A methionine sits on a helix of cyclic pyranopterin monophosphate synthase from Bacillariophyta, with a leucine one turn away on one side and a lysine and an arginine on the other. This helix and its neighboring loops and strand form the target site for a 63-residue minibinder. All structures and binding effects here are computed predictions, with no experimental measurement behind them.

Target sequence: MVDVGNKQATRRIAKARSVVVFPPEVLSAFELTKKDMIGPKGPIFETAKLAGIMGAKRTSDLIPLCHPLPLDRVKIDIQLVGNNAIIECECRVTHKTGVEMEALTGASIAALTIYDMVKAVSHRVEIGKTALVSKSGGKSDFVQN

Starting binder: ESAYERAAARIVDKMGDVPAGNIDEARRVYEDFVRRARALKDAPPEEVEAVAEEYFRELNKLL

Structure prediction before any mutation:
């Protein structure tokens, strides 16, 4: 945990991405719509966004050295691209501390939720790369190409 | 995109604004909406939207 006593509160934004890779049997087992996959328990991507939002807001409960942050906004987008669900989690706060861990946690929990909702069909689902995509508002900005 | 998908997406997007202390109750609101809306899968879009507005009002109480 970084000492933030001398920092100014600024608008801090972080975005993380996670990728869930589906084998063919998953894509054939669920109803694919323009924006979601529909399973017996409801819309898979919307449910995963819910879980990711909860995860991001509870990051300090899971990551021992993270302090609670009063997040201004958590937004998760999930798109099916080919055989991949591409998850992006963006977190925003006005605070002395950034929200990189909250964004990563949100993306990760959304990925786990997709896995959970399709696992009855296949154990070959893979959670692939999970990484920070961008951050801004701190000492230095970051954008991954 | 069906009325059900639009309503679910609106509810989940609003949950991004819910304070952490209320997020468990907001989750229960979403889960209840999903159960009810699945029973309405053949209903006119207007009926699904009216049901969704009930749940938006419940979520607004949690902001």

Each step edits the running best, initially the starting binder, and is compared with it. Edited positions belong to the binder, and the residues they contact belong to the target.

Step 1. What does E1→A/V12→F do at the N-terminus and in helix 1?

Prediction: The pair ranks lower and is dropped. Binder E1 had a salt bridge with target K35, and V12 lay against E46 and K49. The edited binder cannot be placed reliably, so crowding by the larger ring is only a possibility.

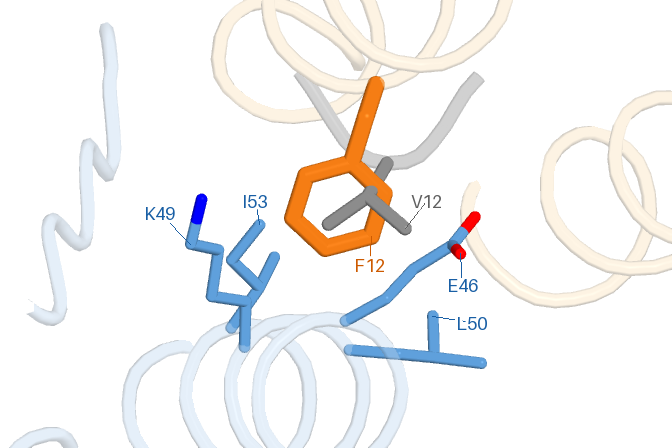
V12→F beside target E46, K49, L50 and I53, with the old side chain gray, the new one orange and target residues blue. Here and below, any dashes link polar atoms that lie close in one sampled model; the discussion ignores those that don't recur across predictions.

Step 2. How does D17→E, a longer acid in helix 1, fare?

Prediction: It ranks about level and is not kept. Aspartate grazes target K57, D72 and R73, glutamate only K57. Elsewhere, binder Y30 loses its hydrogen bond to T47 without evident cost.

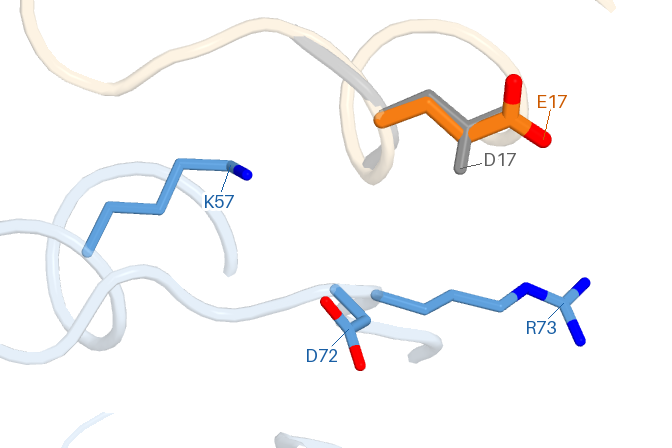
D17→E near target K57, D72 and R73.

Step 3. What follows from R38→M in helix 2?

Prediction: There is little change, and arginine stays. Its hydrogen bond to the target P40 backbone gives way to faint methionine contacts with G39, P40 and G42, suggesting that the bond is dispensable.

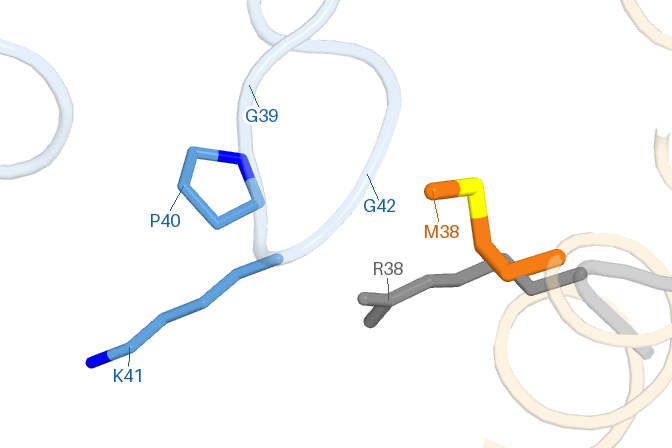
R38→M beside target G39, P40, K41 and G42.

Step 4. What about V18→F/R27→K, in the connecting loop and helix 2?

Prediction: The calculation has no clear preference, and neither edit is retained. Position 18 bonds to target K57 through its backbone, which phenylalanine also supplies. Lysine, like arginine, offers a long carbon chain to target M54.

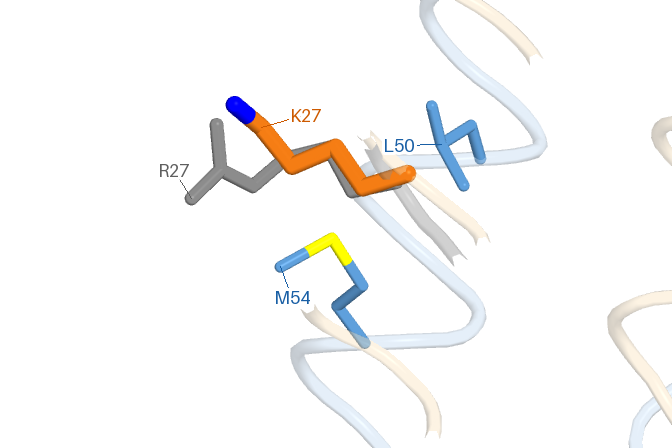
R27→K with target L50 and M54.

Step 5. What does E1→A do alone?

Prediction: The effect is about neutral, so E1 remains. The salt bridge and packing with target K35 disappear, while binder A9 gains contact with E46. This points to V12→F as the likely liability in step 1.

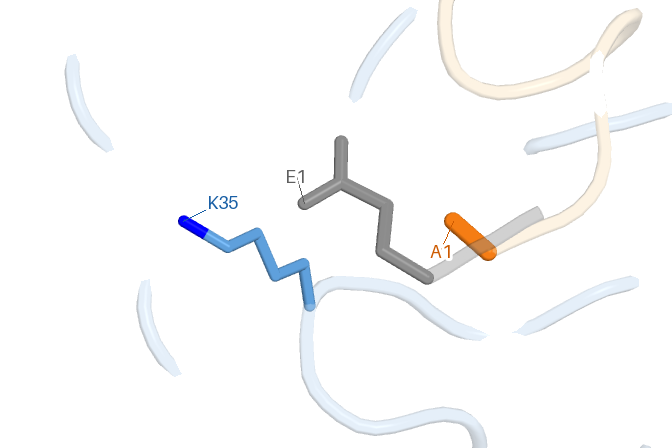
E1→A next to target K35.

Step 6. How does V12→H/I23→V, across both helices, compare?

Prediction: It is expected to hurt and is discarded. V12 rested on target E46 and K49, and I23 on M54 and K57. A polar ring and a shorter side chain might weaken that packing, but no dependable model of the complex emerges.

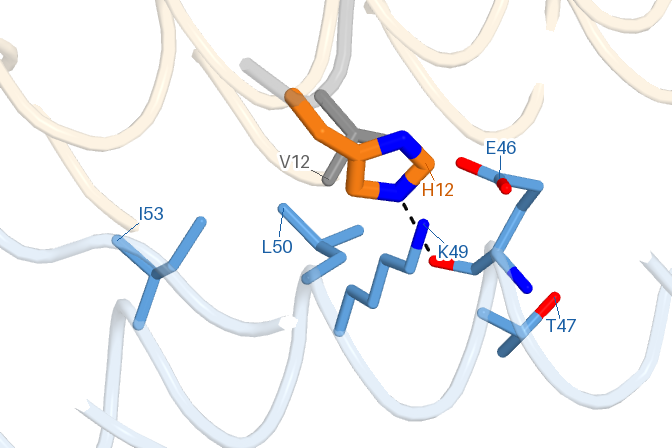
V12→H among target E46, T47, K49, L50 and I53.

Step 7. What happens with E5→V in helix 1?

Prediction: A large predicted gain makes this the running best. Glutamate touched and hydrogen-bonded to target T33, whereas valine only brushes D36 and I38. Binder E1 gives up its K35 salt bridge, bonds to T33 and the K35 backbone, and leans on K34. The benefit may come from letting the N-terminus settle against this loop.

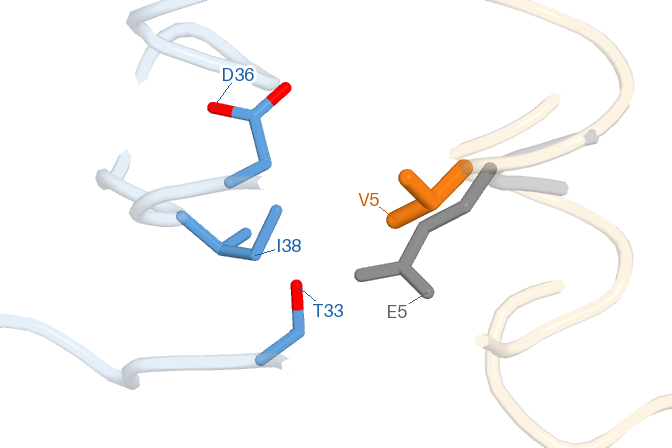
E5→V beside target T33, D36 and I38.

Step 8. Where does V5→L/D24→Y, one edit in each helix, rank?

Prediction: It ranks lower and is set aside. Leucine reaches target T33, I38 and P43, but binder E1 loses its new loop contacts. Tyrosine lies against M54 and R58, replacing the salt bridge from D24 to R58. Either loss could outweigh the added packing.

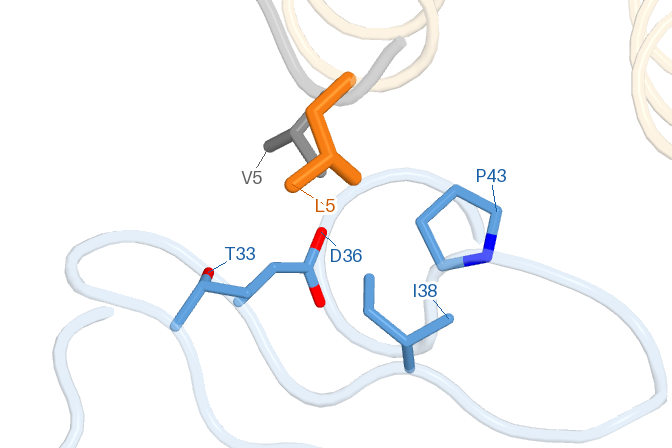
V5→L with target T33, D36, I38 and P43.

Step 9. What comes of G16→F/V34→F, adding a ring to each helix?

Prediction: The calculation disfavors it, leaving the running best unchanged. F16 keeps the backbone bond to target K57 and meets L71 through V74, but loses glycine's backbone bond with V74. Position 34 still touches P43. The lost bond or either ring's bulk may be responsible.

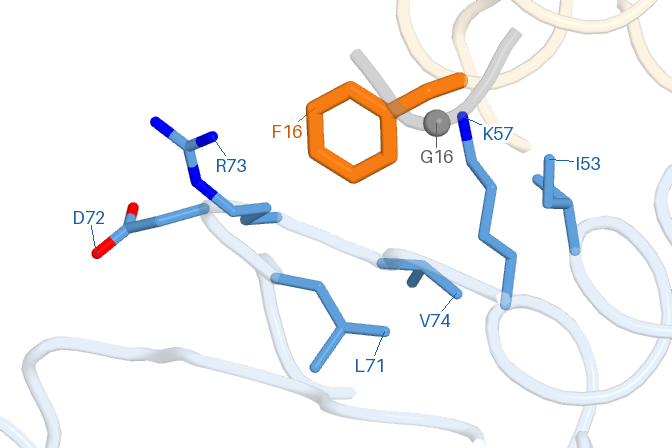
G16→F near target I53, K57 and L71 through V74.

Step 10. How does V12→N/I23→Y fare?

Prediction: The predicted loss is large, and both edits are dropped. Valine contacted target E46, K49 and L50, and isoleucine M54 and K57. A polar amide and a bulky phenol may suit these aliphatic surfaces poorly, though the binder's placement is too uncertain to tell.

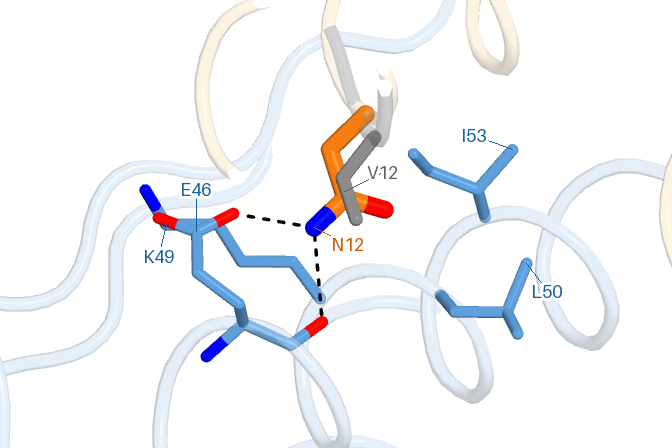
V12→N beside target E46, K49, L50 and I53.

Step 11. What is the effect of E1→D/M15→E, at the N-terminus and in helix 1?

Prediction: It is far inferior by the score and is rejected. E1 held the target loop from T33 to K35, and M15 lay on L50. No reliable complex results. Charge against leucine is plausibly costly, but the shorter reach of aspartate could also matter.

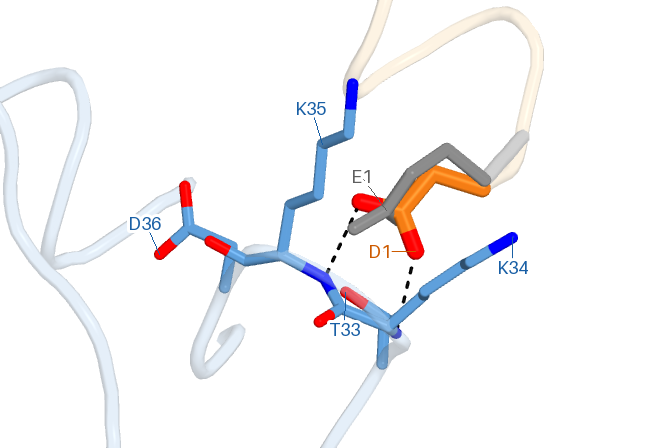
E1→D with target T33, K34, K35 and D36.

Step 12. What does the isomer swap I23→L do in helix 2?

Prediction: It ranks higher and becomes the running best. Leucine keeps the contacts with target M54 and K57 and adds R58. Branching farther from the backbone seems to fit the methionine and the carbon stems of these basic residues better.

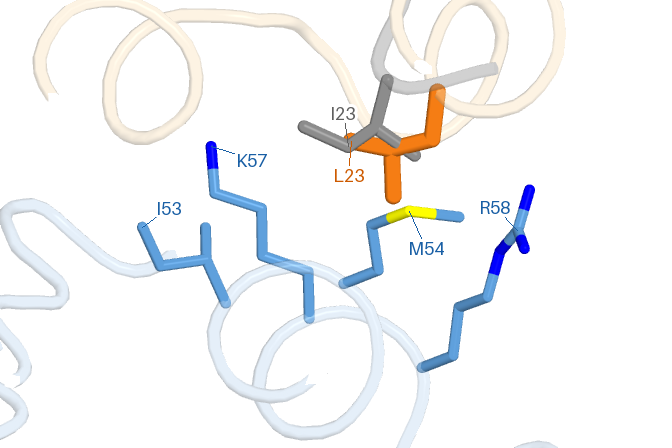
I23→L against target I53, M54, K57 and R58.

Step 13. How does I11→L/G16→E, both in helix 1, compare?

Prediction: The pair is favored by the calculation and carried forward. Position 11 has no consistent target contact before or after, and position 16 keeps its backbone bond to K57. The contacts do not explain the gain, although replacing glycine may stabilize the helix.

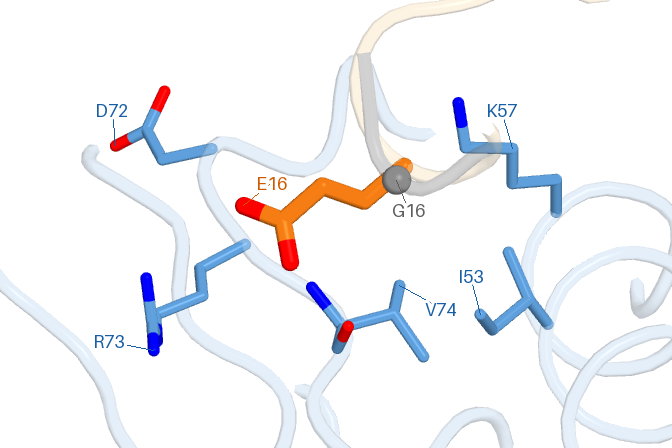
G16→E near target I53, K57, D72, R73 and V74.

Step 14. What follows from Y4→P, early in helix 1?

Prediction: The ranking hardly moves, and tyrosine stays. Its contact with target P43 vanishes, suggesting that the ring contributes little. Proline is often tolerated in a helix's first turn.

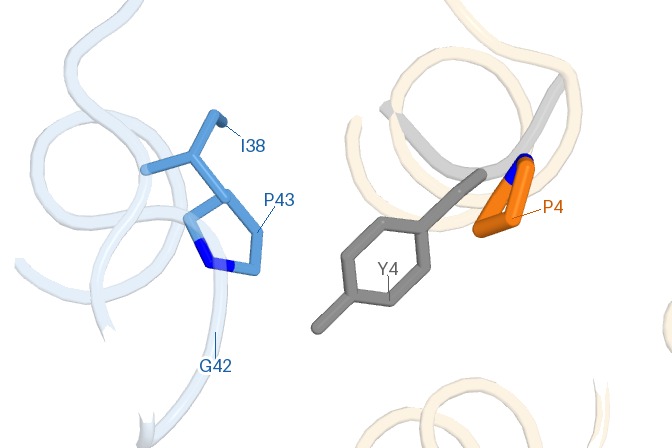
Y4→P beside target I38, G42 and P43.

Step 15. What about E1→G/D17→E?

Prediction: This is a predicted loss and is not kept. Glycine abandons target T33, K34 and K35, while position 17 still grazes K57 and binder V5 gains contact with I38. Since D17→E was neutral earlier, E1 probably matters more now that it hydrogen-bonds to the loop.

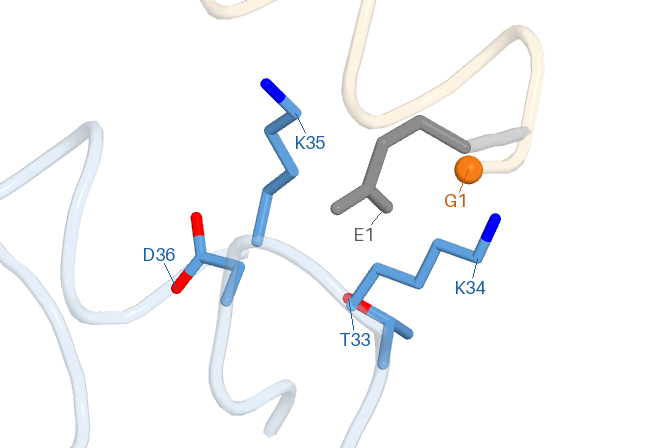
E1→G with target T33, K34, K35 and D36.

Step 16. Where does Y4→P/R38→Y rank?

Prediction: It falls below the running best and is discarded. Proline again leaves target P43, and Y38 rests on P40 instead of bonding to its backbone. With Y4→P neutral alone, the cost seems to lie with the new tyrosine or the combination.

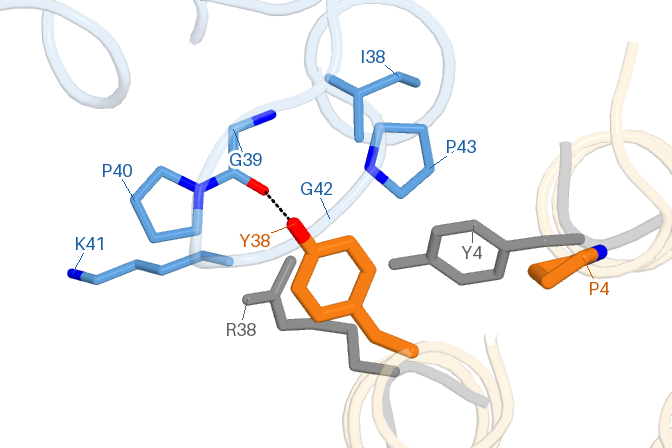
Y4→P/R38→Y along target I38 through P43.

Step 17. What does A9→L/R38→L do across the two helices?

Prediction: It is expected to hurt greatly, and the running best stands. Position 9 touches target E46 either way, while L38 trades the P40 backbone bond for packing against K41 and G42. Leucine may crowd the space beside E46, but neither edit is tested alone.

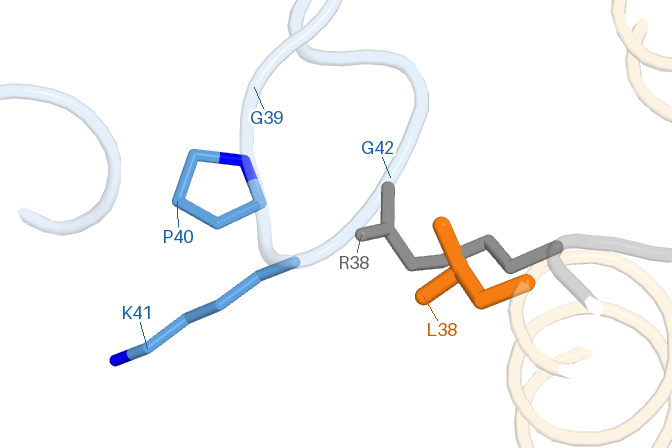
R38→L beside target G39, P40, K41 and G42.

Step 18. How does K41→Q, in a binder loop, fare?

Prediction: It is roughly a tie, so lysine stays. Glutamine loses the salt bridge to target E31 and finds no lasting partner. The charge pair appears to add little, as is common near solvent.

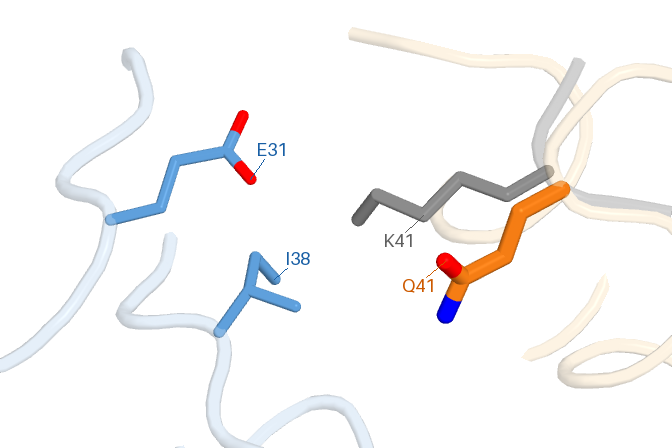
Binder K41→Q near target E31 and I38.

Step 19. What is the effect of Y4→L/R38→L?

Prediction: It is superior by the score and becomes the running best. L4 keeps contact with target P43, and L38 again exchanges the P40 bond for K41 and G42. Binder V5 now presses against D36 and I38, E16 bonds to the V74 backbone, and E1 loses its packing with K35. Neither edit can be credited alone, but the shared R38→L makes A9→L the likelier cause of the loss in step 17.

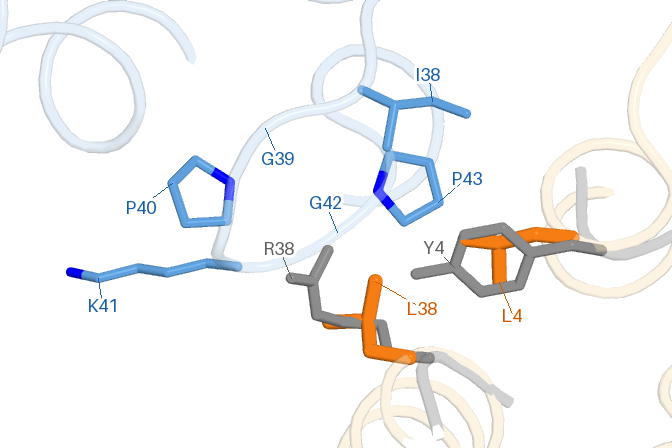
Y4→L/R38→L along target I38 through P43.

The overall best carries Y4→L/E5→V/I11→L/G16→E/I23→L/R38→L. It ranks far higher than the start, and its interface is modelled with confidence.

Final binder: ESALVRAAARLVDKMEDVPAGNLDEARRVYEDFVRRALALKDAPPEEVEAVAEEYFRELNKLL

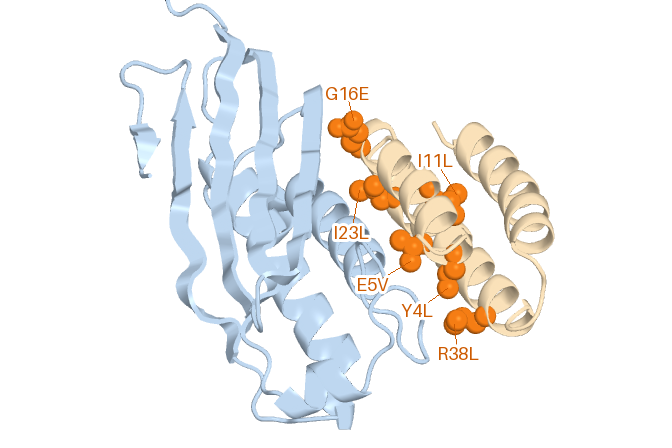
The whole final complex, with the target pale blue, the binder pale orange and side chains changed from the start as orange spheres.

Along the target helix, the predictions favor mostly aliphatic packing: binder A8 and A9 against E46, V12 against E46, K49 and L50, M15 across L50, I53 and M54, and leucine at 23 reaching M54, K57 and R58. Polar contacts border this patch, with binder Y30 bonding to T47, D24 pairing with R58, and the backbone at 16 and 18 holding K57.

At the target loop, they favor glutamate at binder position 1 for hydrogen bonding, supported by a compact valine at 5. Leucines at 4 and 38 are favored as a pair, as are L11 and E16 farther along helix 1.

The predictions disfavor designs with aromatic or polar residues at 12, an acid at 15, extra bulk at 9, rings at both 16 and 34, or disrupted E1 loop bonds. These cautions all come from paired edits, so blame on any one position is tentative.